Designing a minibinder against acyl-CoA reductase LuxC

The target is the acyl-CoA reductase LuxC from Gammaproteobacteria.

Target sequence: MKNSLQTRVNKIKLCLTTLREANWSFSEDENTQQFCLSRLERLTENQLLEQKIHRELGGKYWHAPKRLLIIVSEKDPLGTLEALCAAYLIGSKIRLKARISINYLQQVKRILSLDDEECEIIDWQSHLQNDQQILSGVDTVLLAGGEALIQHYRQITPPHIKLVELGPKISGMAIIGKQLPAIELILYDIALFHQQVCSSPRFILLDNPLAAEALYHQLITTLDHLPILSDNLRLQGISQFREHRFTYSLSAPDKPSVYSEKTGWGVTYQTEFAPQAWLTQGFQLVVAPIEDSLKQAQTLWPGRLQTLGYFGDLDSLSLQQYSFTRYCPIGRMHQRPIHAPHDGFFMLSALVNFISKEENGDK

Starting binder sequence: SSRIQLIFKQMADVLKDAQDPQLKRLRRILLEVVAAGENADPRKVDEVEALLERMIADPKFAKYTRLFKLLLPFTRENQ

Folding the sequences together gives this model.
């Protein structure tokens, strides 16, 4: 069979290598660009794709959806690539909604040698498409996006169409003990993708007040140099930090929030999460026993915690009590291994239907 | 008094980019009280209270209603 699973893996590796060797432009931000190119290389290394396939599908009978609808966030161009590659690997026909990434996805489609029947890219801005047309002939929907998108498709999708959902997620950091990681590691994880993706940290938990005070002062010196994605995001950040300073002052604060009017980035310092627990372009320093803070985070964001970047003794925590699905060192929050679970499940396994082939003598 | 001046200054910062004439007026009076310090005219604080009560009741300012309700008690502590 010409389209064996290994043949499809080899085509994906060719696609990733072609994009990397062409120095495809993923971002104007140099650090983000180098991350994207490095990730293309990592995806082809050490038989990681083969290991993913073996772990998720090996030794099993399964069939893919005939047609898979993909609706995923375009803020991370590697996310759209990974979703398309997952569908290609399992052999599904692809229908993909895009707004920003149309030209990029057409290039990927061409490299994979997919015709319009095999891969249909639909422009969100086209008035010719509606929800009934986009679901026509679809067996499974892969959704990644905000609450409103998820709720919409839950309401309109017939019961015979499977939904695989990657809802909005929140990540954070924990620094356990007296020592701090190099600040460059903290800033790398925050600044990459302008803090706009699910693996971006939104808070830093600390259990040592001296370490927390040192970090607070170090972060303040960095705010004017953090990247600006857009003027609208800068103004939203400024407005948010002004409101935070006002409400936090009502409780007689020990240390005020500090923000940059130049960039809209800021930092807060408190002993529990503030009423505005979600901050855009910045993060909360929460200074309390780590497990108290983790319990509070779980209450604030039920079912939405993704990655905890740590520094210090992770084994001191009762990890199974918390709904985080990934623990990694600070500085590596965006480097989820391709063969690791994604948000607590395995993507290829979630997209296929397994077949139980039962024989005489099976118990 | 110094706590009230801090709180008024920070509310004025919240309103810094507001375009509505009534929000601009509120901001101006808040800053006048801050600038006067110990010598603040009690009538200006009364004016802040009256503006806040009207704006809390007005759906036009719903974006600020929670914050205005938090500010309102501080206008009454100095009466």
């Amino acid at each position: 069979m010409k389209n064996s699973l290994q043949t499809r893996v080899n085509k994906i590796k060719l696609c990733l290598t072609t994009l990397r060797e062409a120095n495809w432009s993923f971002s104007e931000d140099e650090n983000t660009q180098q991350f994207c190119l490095s990730r293309l290389e990592r995806l082809t290394e050490n038989q990681l794709l083969e290991q993913k396939i073996h772990r998720e599908l090996g030794g099993k009978y399964w069939h893919a959806p005939k047609r898979l609808l993909i609706i995923v966030s375009e803020k991370d161009p590697l996310g759209t690539l990974e979703a398309l590659c997952a569908a290609y690997l399992i052999g599904s026909k692809i229908r993909l909604k895009a707004r920003i990434s149309i030209n990029y996805l057409q290039q990927v489609k061409r490299i994979l040698s997919l015709d319009d029947e095999e891969c249909e890219i639909i422009d969100w801005q086209s008035h010719l498409q509606n929800d009934q047309q986009i679901l026509s002939g679809v067996d499974t929907v892969l959704l990644a996006g905000g609450e409103a998108l998820i709720q919409h498709y839950r309401q309109i999708t017939p019961p015979h169409i499977k939904l695989v959902e990657l809802g909005p997620k929140i990540s954070g950091m924990a620094i356990i003990g007296k020592q701090l990681p190099a600040i460059e590691l903290i800033l790398y994880d925050i600044a990459l993708f302008h803090q706009q993706v699910c693996s971006s940290p939104r808070f830093i938990l600390l259990d040592n007040p001296l370490a927390a005070e040192a970090l607070y002062h170090q972060l303040i010196t960095t705010l004017d140099h953090l990247p600006i994605l857009s003027d609208n995001l800068r103004l939203q950040g400024i407005s948010q930090f002004r409101e935070h300073r006002f409400t936090y002052s009502l409780s007689a604060p020990d240390k005020p929030s500090v923000y940059s009017e130049k960039t809209g980035w800021g930092v807060t310092y408190q002993t529990e999460f503030a009423p505005q627990a979600w901050l855009t372009q910045g993060f909360q320093l929460v200074v309390a026993p780590i497990e108290d803070s983790l319990k509070q985070a779980q209450t604030l964001w039920p079912g939405r915690l993704q990655t905890l970047g740590y520094f210090g003794d992770l084994d001191s925590l009762s990890l199974q009590q918390y709904s985080f699905t990934r623990y990694c060192p600070i500085g590596r929050m965006h480097q989820r291994p391709i063969h690791a679970p994604h948000d607590g499940f395995f993507m290829l396994s979630a997209l296929v239907n397994f077949i139980s082939k039962e024989e005489n003598g099976d118990k | 008094s110094s706590r009230i001046q801090l709180i008024f200054k920070q509310m004025a910062d919240v309103l810094k980019d507001a375009q509505d004439p009534q929000l601009k007026r509120l901001r101006r009076i808040l800053l006048e009280v801050v600038a006067a310090g110990e010598n603040a005219d009690p009538r200006k604080v009364d004016e802040v209270e009256a503006l806040l009560e009207r704006m809390i009741a007005d759906p036009k300012f719903a974006k600020y209603t929670r914050l205005f309700k938090l500010l309102l008690p501080f206008t009454r502590e100095n009466q």

All structures and binding outcomes described here are predicted by computation, and none is measured in a laboratory.

1. Does the binder substitution K16A, in helix 1, outperform the starting design in binding the target? Prediction: Yes, it binds better. K16 forms a salt bridge with target E261, but it also lies against target R242, bringing two positive charges together. A16 gives up the bridge and only grazes R242, so relief from repulsion probably outweighs the lost attraction. This variant becomes the parent, the design on which new substitutions are made.

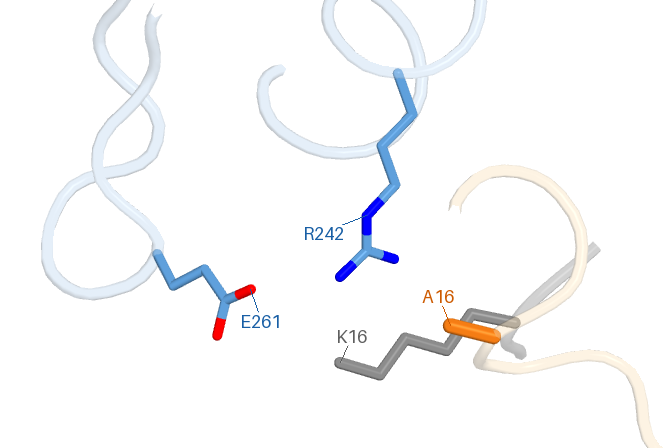
K16A beside target R242 and E261, with the old side chain in gray, the new one in orange and target residues in blue. Only one of the repeated predictions is pictured each time, with dashes for its possible hydrogen bonds; some don't hold up in repeat predictions, and the text doesn't count them.

2. Do D13N, D17F and R66H together weaken the binder's interaction with the target? Prediction: Yes, severely. In the parent, D13 in helix 1 rests against target R242, loop residue D17 forms a salt bridge with that same arginine, and R66 in helix 4 brushes target T247. The variant has no reliable modelled placement. Removing two negative charges near R242 is a plausible cause, though this round cannot separate the three substitutions. The parent stays.

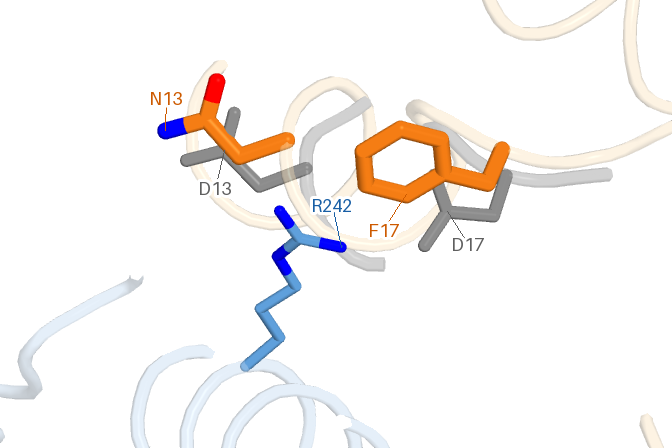
D17F and D13N near target R242, with the variant laid onto the parent's pose.

3. Would M11E, in helix 1, hurt the binder's grip on the target? Prediction: Yes, it would weaken binding greatly. M11 lies against the aromatic ring of target F246, a good match for a flexible, nonpolar side chain. With glutamate, no convincing complex emerges, perhaps because burying a charge against that ring is costly. M11 is kept.

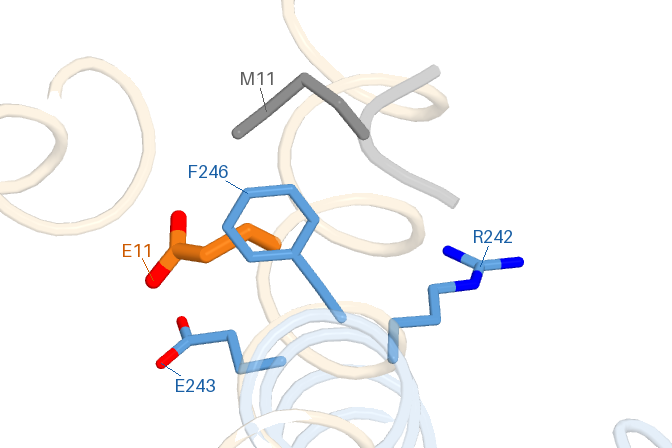
M11E overlaid on the parent's pose, with target R242, E243 and F246.

4. Would Q10E, in helix 1, strengthen how the binder grips the target? Prediction: Yes, it strengthens binding. Q10 sits against target R245 and F246. Glutamate is nearly the same shape, keeps both contacts and adds a salt bridge with R245, which likely contributes to the gain. The new parent carries K16A and Q10E.

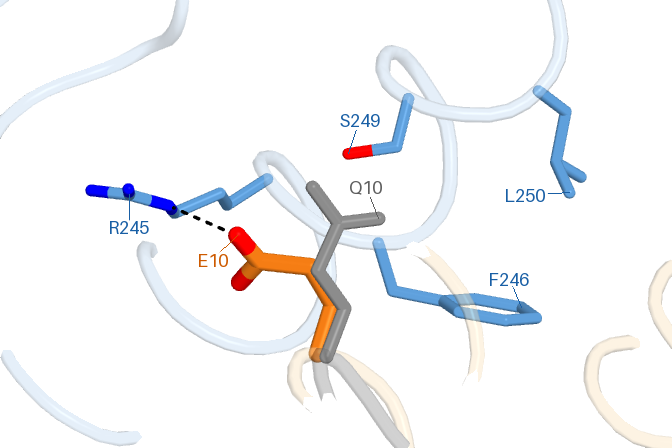
Q10E with target R245, F246, S249 and L250.

5. Is it correct to say that R3E, near the start of helix 1, outperforms the parent? Prediction: No, it underperforms by a wide margin. Binder R3 donates a hydrogen bond to the backbone of target L250. Glutamate is shorter, oppositely charged and unable to donate that bond. Any of these differences could matter, but the variant's position on the target is too uncertain to tell. R3 remains.

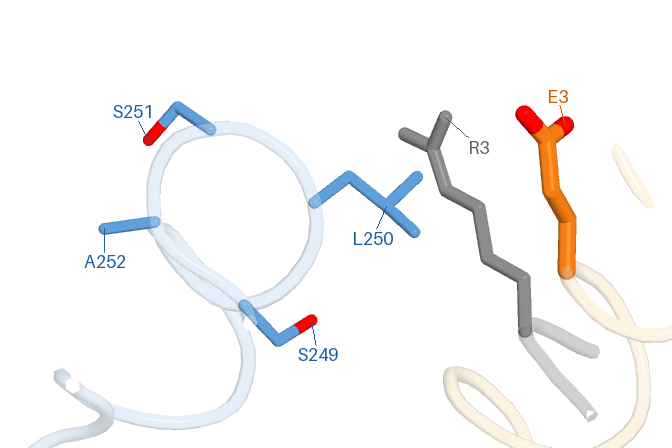
R3E with target S249, L250, S251 and A252.

6. Does I7Y, in helix 1, weaken the interaction between binder and target? Prediction: Yes, it weakens it sharply. I7 nestles against target F246 and L250. Tyrosine touches target S249 and L250 but loses F246, and binder R3 loses its hydrogen bond to the L250 backbone. The large ring seems to fit this nonpolar patch poorly and may displace the end of the helix. The substitution is dropped.

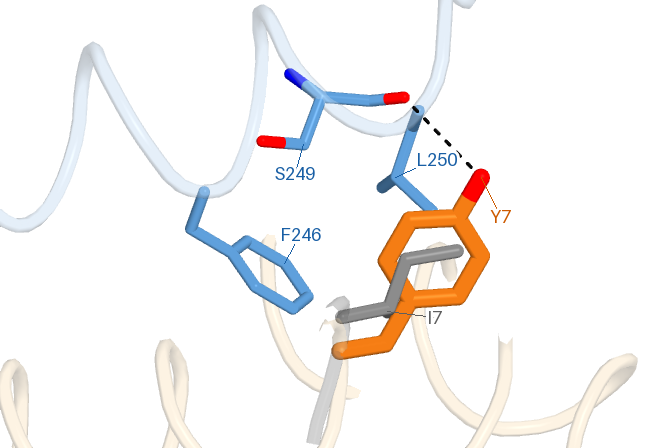
I7Y with target F246, S249 and L250.

7. Would L70H, in helix 4, hurt the binder's grip? Prediction: No, binding should hold about steady. In this parent L70 contacts target L250, whereas histidine contacts target F246. Binder R3 loses its hydrogen bond to the target backbone, but both R3 and binder L6 settle against L250. These changes may offset one another, which suggests that the hydrogen bond is not indispensable. The parent is unchanged.

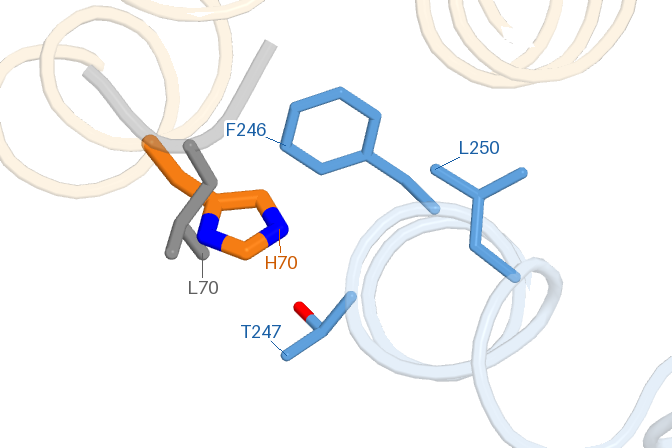
L70H with target F246, T247 and L250.

8. Would I7M, M11A and L70F together strengthen the binder's hold? Prediction: No, they weaken it greatly. In the parent, I7 meets target F246 and L250, M11 meets F246, and L70 meets L250. The variant cannot be placed with confidence. All three replacements are nonpolar, so shape probably matters here too: alanine could leave a gap, while methionine or phenylalanine could crowd its neighbours. No single substitution can be blamed, and none is carried forward.

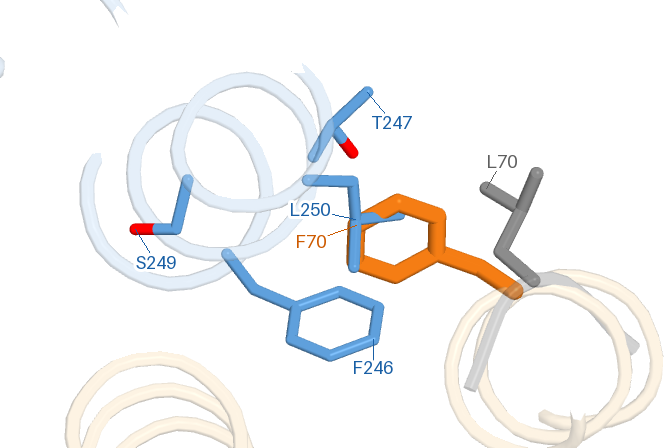
L70F near target F246, T247, S249 and L250, with the variant superimposed on the parent's pose.

9. Does the R3W variant outperform the parent in binding the target? Prediction: No, it underperforms. Tryptophan leans against target L250 in place of arginine's hydrogen bond to that residue's backbone. The nonpolar contact apparently does not replace what arginine supplies, whether that is reach, charge or hydrogen bonding. The parent keeps R3.

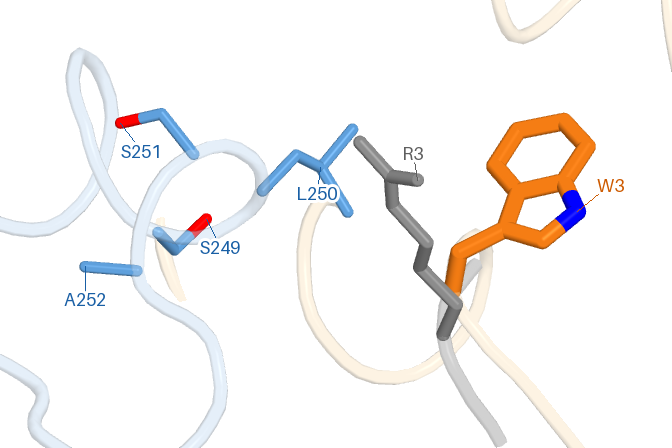
R3W with target S249, L250, S251 and A252.

10. Does E10H weaken the binder's interaction with the target? Prediction: No, the interaction is essentially unaffected. Histidine stays against target R245 and F246 but lacks the salt bridge with R245. That bridge therefore seems not to be the only way to satisfy this position, although the contacts do not show how histidine compensates. E10 is retained.

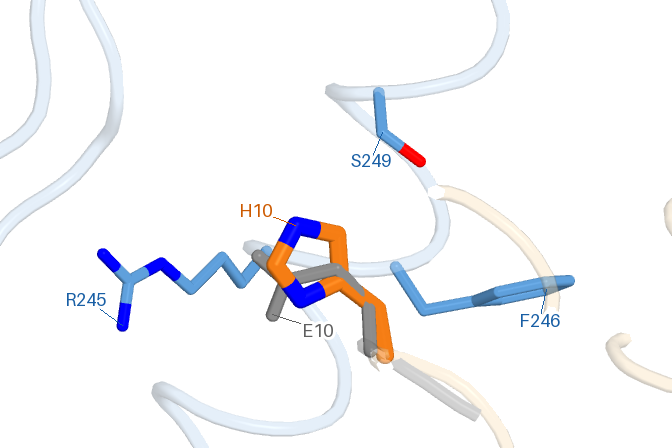
E10H with target R245, F246 and S249.

11. Would I7V, A16E and V33Y together hurt the binder's grip? Prediction: No, they would improve it. The smaller V7 keeps target F246 and L250 and adds target S249, which binder L6 and E10 now reach as well. Where A16 hardly reaches target R242, E16 lies against it and forms a salt bridge, despite the nearby negative charge of target E261. Position 33, in helix 2, makes no lasting target contact before or after. A closer fit of helix 1 and the new bridge are both plausible causes, but no substitution is tested alone. All three pass into the parent.

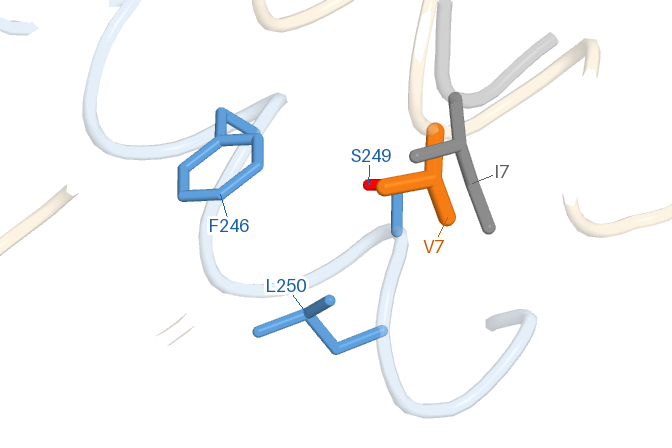
I7V with target F246, S249 and L250.

12. Would L70K strengthen how the binder grips the target? Prediction: No, binding stays roughly where it is. L70 now only skims target F246, T247 and L250. Lysine rests against L250, presumably using its hydrocarbon stem while its charge stays in water, as might be expected at the rim of an interface. The parent keeps L70.

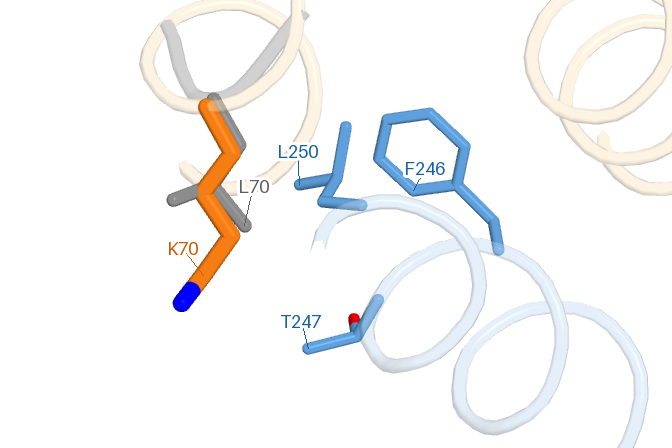
L70K with target F246, T247 and L250.

13. Is it correct to say that the E10K variant outperforms the parent? Prediction: No, it falls far short. Binder E10 touches target R245, F246 and S249 and forms a salt bridge with R245. With lysine, there is no dependable bound arrangement. Since histidine is tolerated here without the bridge, repulsion from R245 is a likelier explanation than loss of the bridge alone. E10 stays.

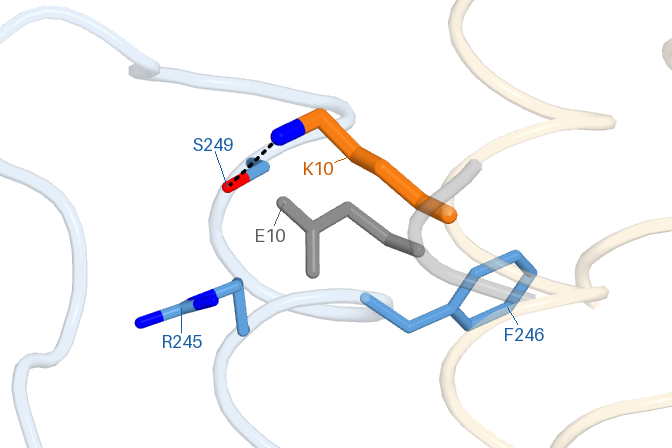
E10K with target R245, F246 and S249.

The best design overall comes from round 11 and differs from the start by I7V, Q10E, K16E and V33Y. It is predicted to bind far better than the starting design, and its interface is modelled with confidence.

Final binder sequence: SSRIQLVFKEMADVLEDAQDPQLKRLRRILLEYVAAGENADPRKVDEVEALLERMIADPKFAKYTRLFKLLLPFTRENQ

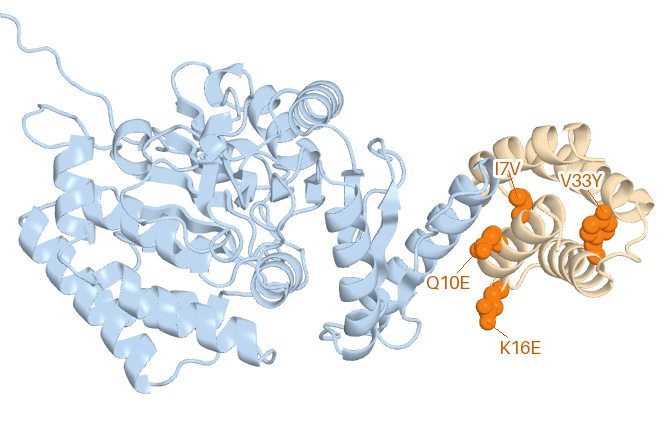
The whole final complex, with the target in pale blue, the binder in pale orange and the side chains that differ from the start as orange spheres.

The predictions favor a binder that covers target F246 and L250 with well-fitted nonpolar side chains from helices 1 and 4. Binder V7, M11, L67 and L71 surround F246, while V7 and F74 meet L250, though L67, L71 and F74 are never varied. Position 7 suits a compact, branched residue such as valine or isoleucine, and position 11 suits methionine. Position 70 is more forgiving, accepting histidine or lysine with little predicted change.

Around this patch, the predictions favor acidic or neutral side chains facing the target's arginines. Glutamate or histidine at binder position 10 suits target R245. Binder D13, E16 and D17 gather around target R242, and even alanine is preferred to lysine at position 16. Arginine is the best of the residues tried at binder position 3, where it reaches the target L250 backbone, and binder R66 pairs with target E243 in the final model.

The binder choices predicted to cost affinity are lysine at 10 or 16, tyrosine at 7, glutamate at 11, and glutamate or tryptophan at 3. The combination of D13N, D17F and R66H is also disfavored, as is that of I7M, M11A and L70F.